The target was a CENP-V/GFA domain-containing protein from Hypocreales.

Target sequence: MPLTGHCLCKAVTYTAAVDAPIITGYDHCDDCQRQSGSTYSLVAVVPKASLTINGPIKKWTGTAASGNAVHRLFCSECGSPIAHDPDGAPEIIALKAGTLDTEIKKTLKPDTEIWTAGKLPFCQEKLANAFEFMP

Starting nanobody, numbered sequentially along the chain: QLQLVESGGGLVQAGGSLRLSCTASGSTYKEGWFRQGPGKEREFVASILVFDGTTYYADSVKGRFTISRDNAKNTLYLQMNSLKSEDTAVYYCAARTIFHFYSKDYHWGKGTRVTVSS

Backbone model:
């Protein structure tokens, strides 16, 4: 069953032709907090080749600490963040999982958190696999 | 930290075969082999995407080398057939974790030497 989702205004839609994400987790990095406007980014990582996006998508390109570009995709109409697309890992893309269809996102089982160096102190949940950042 | 341990290198006659192995101590999304011949830069040989088994090969090894993975043993293989003297190199296992979103850097093994004699 594919993973489907849309932005807040529904003008951007997407389909990932996979049964489940490669990994579902919390990204506590500062950029992900800013992109999501939230305590962390819930990400569902899928093969980039599996993903088809339709509608008025726009991207903003930042630079990771490594010097590699990270493209942050969002709806140009409503601003909903859709994904981040790292040049450092071009075969995958991280969907902002809050934009998945509601019944799909309810089934997610996050087990990984990354960049816990940026984890906000009031976040008490600990997932099975925790990484301070890219060591 | 991800650790990669290669084995299987050695001396082999031209036209012969050799199988390299690499075990990984953690989860990866892309694994591969690179090699560095005498006086040369390290070059790509082959890679595999862990999640779907898609393989990529350098032109110089296509049809002769096969990359594969035993997911149960977390072990990467390189089957090298029809070996030539120009395949002589130190072969490095390389891997990337899903958490390297921001970097193209590989984790590297220590390497295993392959020598192809005439």
């Amino acid at each position: 069953m594919p993973l489907t989702g849309h932005c807040l205004c529904k003008a951007v839609t997407y389909t990932a032709a996979v049964d489940a994400p490669i990994i579902t987790g919390y990204d506590h990095c500062d950029d992900c907090q800013r992109q999501s406007g939230s305590t962390y980014s819930l990400v569902a990582v899928v093969p980039k080749a599996s993903l088809t996006i339709n509608g008025p998508i726009k991207k903003w390109t930042g630079t990771a600490a490594s010097g590699n570009a990270v493209h942050r995709l969002f709806c140009s109409e409503c601003g909903s963040p859709i994904a981040h697309d790292p040049d450092g890992a071009p075969e995958i893309i991280a969907l902002k999982a809050g934009t998945l269809d509601t019944e799909i996102k309810k089934t997610l089982k996050p087990d990984t958190e990354i960049w816990t160096a940026g984890k906000l102190p009031f976040c008490q949940e600990k997932l099975a696999n925790a990484f301070e950042f890219m060591p | 930290q991800l650790q990669l341990v290669e084995s299987g290198g050695g001396l082999v006659q031209a036209g012969g075969s050799l199988r390299l192995s690499c075990t990984a101590s953690g989860s990866t999304y892309k694994e591969g082999w690179f090699r560095q011949g005498p006086g040369k830069e390290r070059e790509f040989v082959a890679s595999i995407l862990v999640f779907d088994g898609t393989t990529y090969y350098a032109d110089s090894v296509k049809g002769r080398f096969t990359i594969s993975r035993d997911n149960a043993k977390n072990t990467l293989y390189l089957q090298m057939n029809s070996l030539k003297s120009e395949d002589t190199a130190v072969y490095y296992c390389a891997a990337r974790t899903i958490f390297h979103f921001y970097s193209k850097d590989y984790h590297w093994g220590k390497g295993t030497r392959v020598t192809v004699s005439s």

All structures and effects here came from comparing computed models of the complex, and none was measured.

When Y102A was applied to the starting nanobody, the first reference, binding was predicted to weaken. Binder Y102 had hydrogen-bonded to target D27, rested against A64, V70 and M134, and made backbone hydrogen bonds with S66 and N68. The alanine variant could not be placed reliably. A methyl group probably replaced neither the ring's broad surface nor its polar tip.

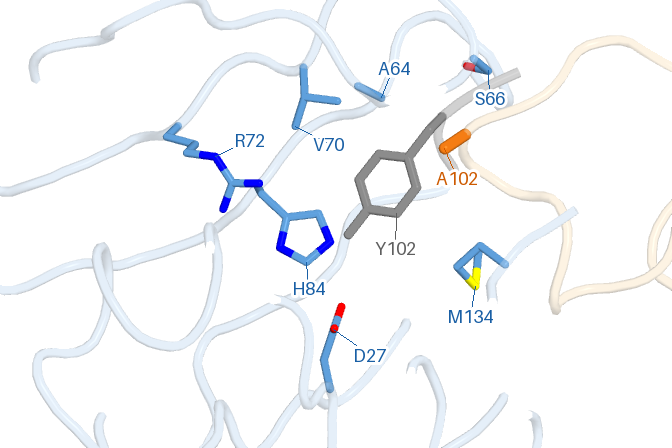
Y102A near target D27, A64, V70 and M134, with the old side chain gray, the new one orange and target residues blue. These views use one predicted model apiece and draw its polar contacts as dashes; the text goes by what most predictions agree on, which may be fewer bonds.

For F51R, the predicted call was reduced binding. Binder F51 had lain against target I22, P47 and I92, all nonpolar. No dependable arrangement emerged with arginine, but a charged group is costly to pull out of water, and this patch likely offered little in return.

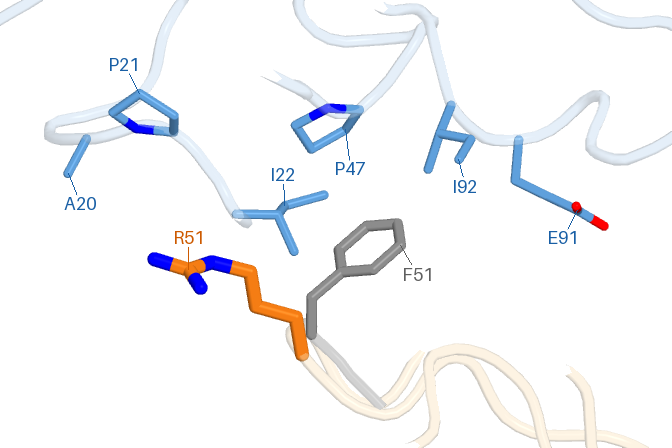
F51R, laid onto the earlier design's pose, near target I22, P47 and I92.

Set against the reference, the Y102T variant bound more weakly in the model. Its contacts were uncertain. Threonine kept a hydroxyl but held it close to the backbone, presumably too far back to reach target D27, and had no ring to cover A64, V70 and M134.

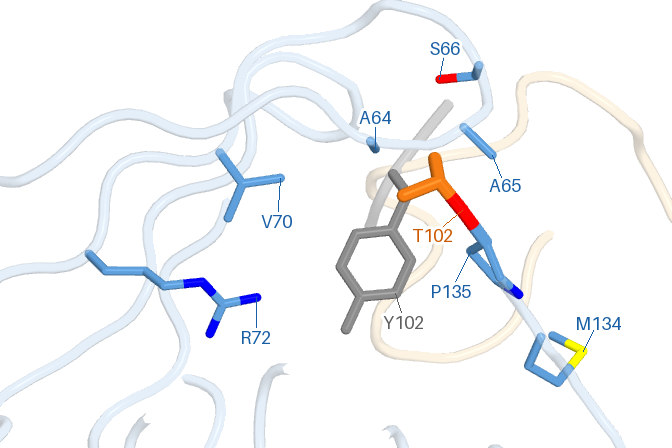
Y102T beside target A64, S66, V70 and M134.

With F51W, predicted binding went down. Tryptophan preserved the aromatic character facing target I22, P47 and I92, yet the variant had no trustworthy placement. Taken with the arginine result, this suggested that the patch selected for size and shape as well as a nonpolar surface.

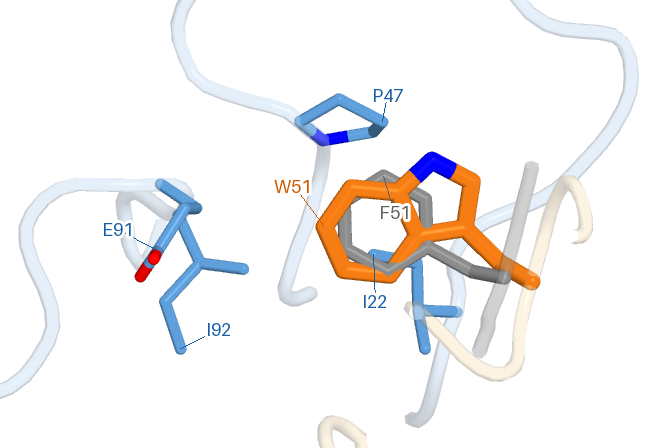
F51W among target I22, P47, E91 and I92.

Next came Y29F, and computed binding was essentially unaffected. Binder Y29 had touched target A89, E91 and I92 and hydrogen-bonded to E91, whereas phenylalanine touched only A89. Elsewhere, binder Y102 gained contacts with target H84 and P86, while binder I98 and F99 lost some packing. These shifts may have cancelled out, and the reference kept Y29.

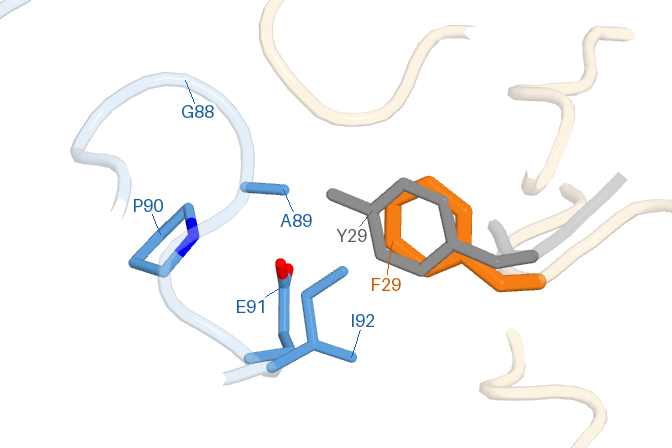
Y29F next to target A89, E91 and I92.

Swapping in F99M gave a stronger predicted binder. Phenylalanine had sat against target I23, T112 and I114, while methionine met F131 instead. Binder I98 also reached target F131, binder F101 reached target A89, and binder Y102 gained a hydrogen bond to target H84, although binder Y29 let go of target A89 and E91. The benefit may have come from this wider resettling around a flexible side chain. The variant became the reference.

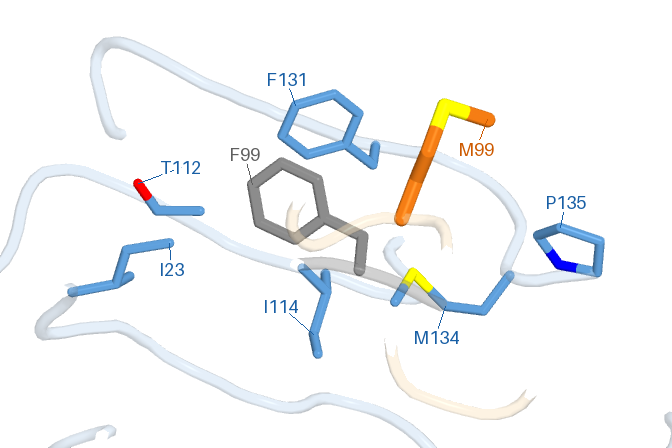
F99M with target I23, T112, I114 and F131.

When Y29M was applied, the expected hold on the target weakened sharply. In this reference, binder Y29 touched only target I92, and the methionine variant gave no reliable geometry, so the contacts did not explain so large a loss. Since phenylalanine had been tolerated earlier, an aromatic ring may have mattered here, perhaps to support the binder's loop.

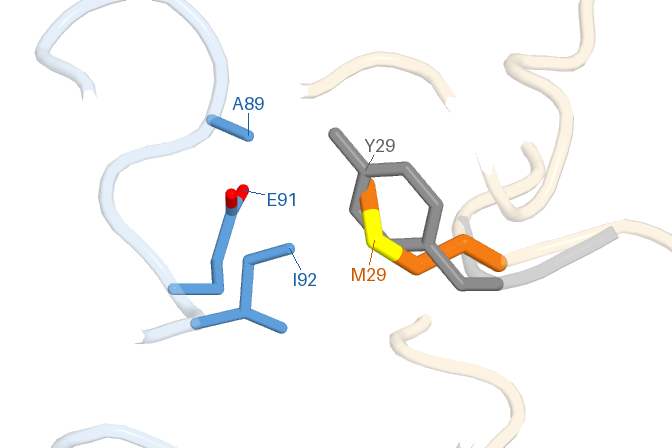
Y29M near target A89, E91 and I92.

The prediction for R96I was greatly reduced binding. Binder R96 had donated a hydrogen bond to the backbone of target G88. Isoleucine is short, branched and has no side-chain donor, so it probably gave up that link, though the modelled complex was too uncertain to show it.

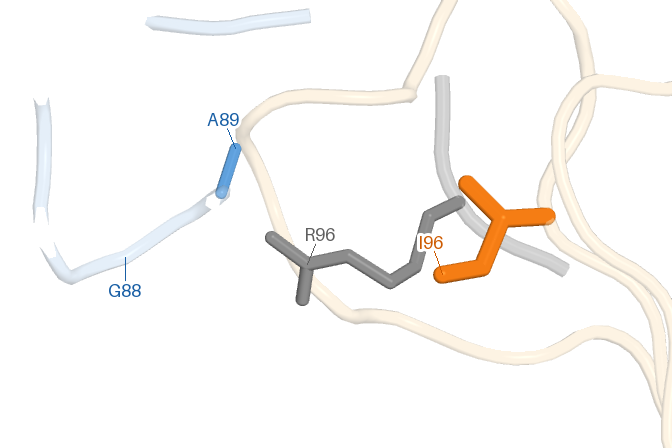
R96I beside target G88 and A89.

Compared with the reference, the Y102F variant was predicted to bind far more weakly. Binder Y102 by then hydrogen-bonded to both target D27 and H84, with its ring among A64, V70, H84, P86 and M134. Phenylalanine removed only the hydroxyl, yet no convincing binding arrangement remained. Together with alanine and threonine, it pointed to a need for a hydroxyl held at the far end of a ring.

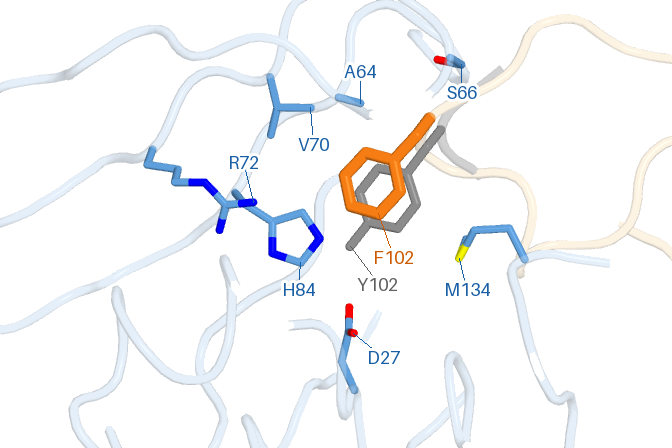
Y102F among target D27, A64, V70, H84 and M134.

What happened with F101Y was that predicted binding went up. Binder F101 had lain against target P86, A89, I92 and A94. Tyrosine still touched P86 and I92 and kept the backbone hydrogen bond with A89, while adding hydrogen bonds to target D27 and H84 and packing against V45, H84, I114 and M134. Binder Y29 also recovered its contacts with target A89 and E91. A largely nonpolar pocket with polar partners at one end seemed well suited to tyrosine. The reference now carried F99M/F101Y.

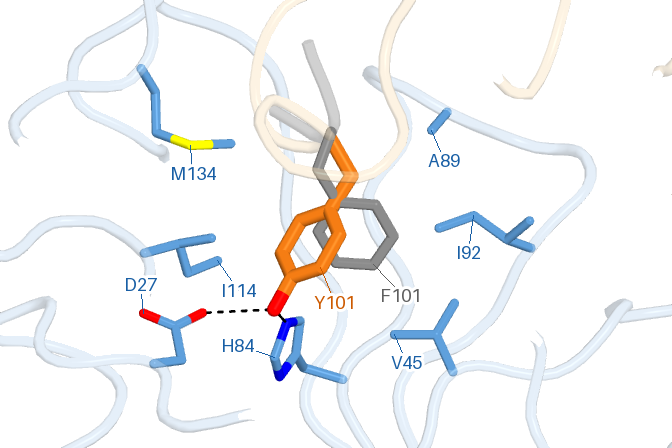
F101Y with target D27, V45, H84, I92 and I114.

Y101W was then examined, and modelled binding was greatly diminished. Tryptophan still contacted target V45, H84, P86, I92 and I114, but the hydrogen bonds to D27 and H84 disappeared, as did the backbone bond with A89. Binder Y102 also lost touch with target C29. A larger ring apparently could not make up for the missing polar links.

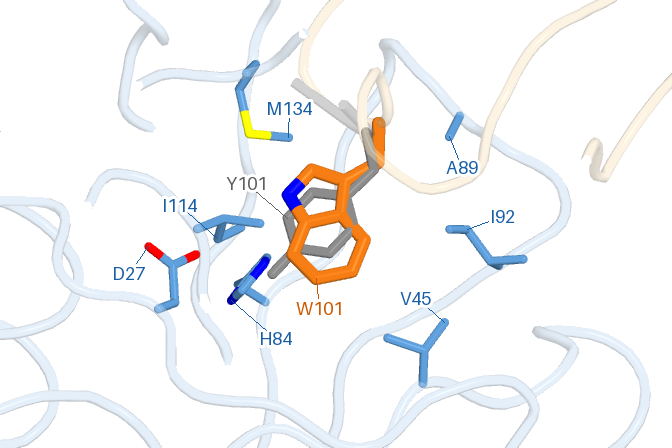
Y101W near target D27, V45, H84, A89 and I92.

Swapping in H100D left predicted binding much like that of the reference. Histidine had touched target M134 and P135, and aspartate kept only M134. Binder T97 picked up a hydrogen bond to the backbone of target P135, while binder Y101 and Y102 lost hydrogen bonds to target A89 and H84, respectively. The trade seemed roughly even, and H100 stayed.

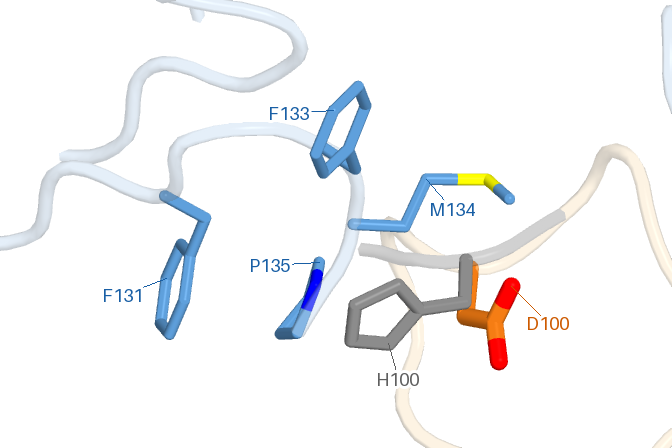
H100D beside target F131, M134 and P135.

When R96K was applied, contact with the target was predicted to strengthen. Lysine kept arginine's hydrogen bond to the backbone of target G88, so that bond alone did not explain the gain. Elsewhere, binder K30 gained packing against target E91 and binder T97 hydrogen-bonded to the backbone of target P135, while some links to target F131, A89 and N68 were lost. Unlike isoleucine, lysine retained a long, positively charged donor, and its smaller tip may have let its neighbours settle better. The reference became R96K/F99M/F101Y.

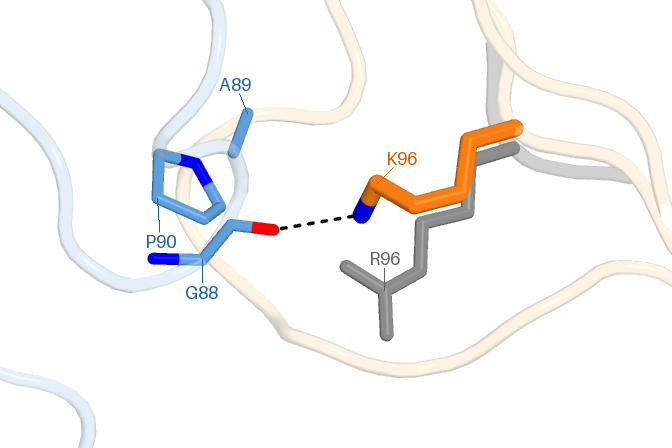
R96K next to target G88, A89 and P90.

For M99F, the predicted call was no real change in binding. In this reference, binder M99 lay against target I23, G25, T112, I114 and P135. Phenylalanine kept all of these and added T24, V43 and V45, a reminder that more contacts need not improve a prediction. Methionine's earlier advantage appeared to depend on the surrounding sequence. M99 was retained.

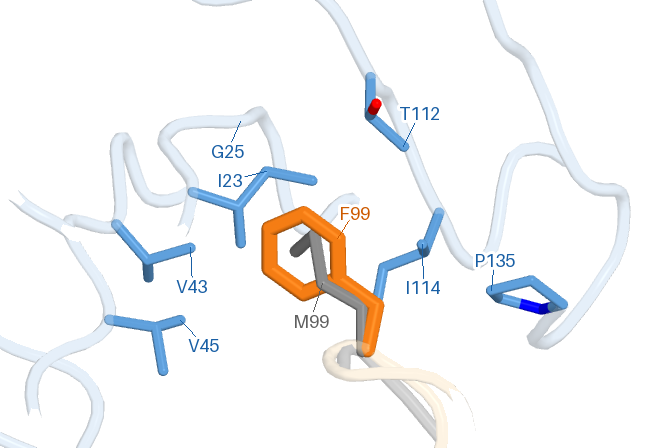
M99F among target I23, G25, V43, V45, T112 and I114.

Against the reference, the Y101F variant bound far more weakly in the model. Phenylalanine stayed against target H84, P86 and I92 and reached V45 and A94, but lost the hydrogen bond to D27 and the contact with I114. Binder Y29 again parted from target A89 and E91. This reversal supported the inference that the hydroxyl at binder position 101 helped to organise the interface.

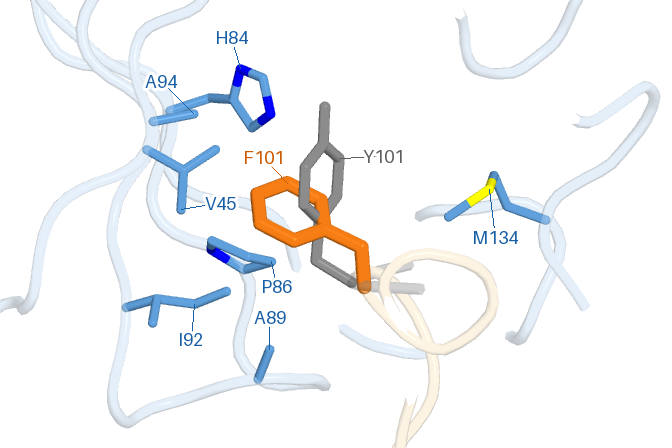
Y101F with target V45, H84, P86, I92 and A94.

The best design overall was R96K/F99M/F101Y. Its predicted binding was far better than that of the starting nanobody, and its interface was modelled with moderate confidence.

Final sequence: QLQLVESGGGLVQAGGSLRLSCTASGSTYKEGWFRQGPGKEREFVASILVFDGTTYYADSVKGRFTISRDNAKNTLYLQMNSLKSEDTAVYYCAAKTIMHYYSKDYHWGKGTRVTVSS

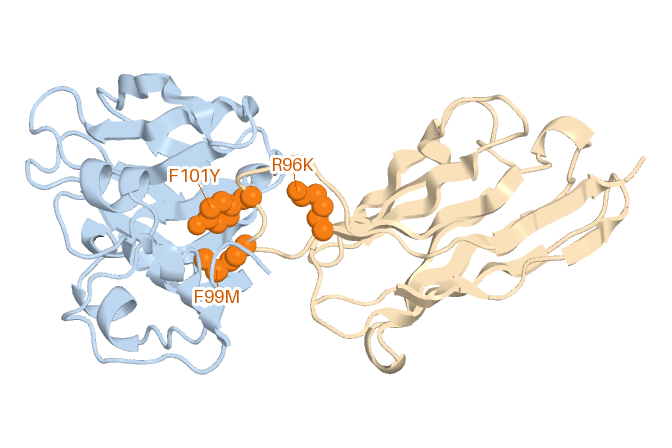
The whole final complex, with the target pale blue, the binder pale orange and the side chains changed by R96K/F99M/F101Y as orange spheres.

For this target, the predictions favored tyrosines at binder positions 101 and 102, both hydrogen-bonding to target D27. The first ring lay against target H84, P86, I92 and I114, and the second against a surface including A64, V70 and M134. They also favored a long, positively charged donor at binder position 96 for the backbone of target G88, with lysine ahead of arginine.

Around that core, the models preferred phenylalanine at binder position 51, facing target I22, P47 and I92, and an aromatic ring at binder position 29. Binder position 99 accepted either methionine or phenylalanine once the other swaps were in place, and position 100 tolerated aspartate. The salt bridge from binder K30 to target E91 and the nonpolar packing of binder I98 were present in both the starting and final designs, but no swap tested them. The changes to avoid, by these predictions, were removing either hydroxyl at binder positions 101 and 102, shortening 102, placing tryptophan at 51 or 101, and using arginine at 51, isoleucine at 96 or methionine at 29.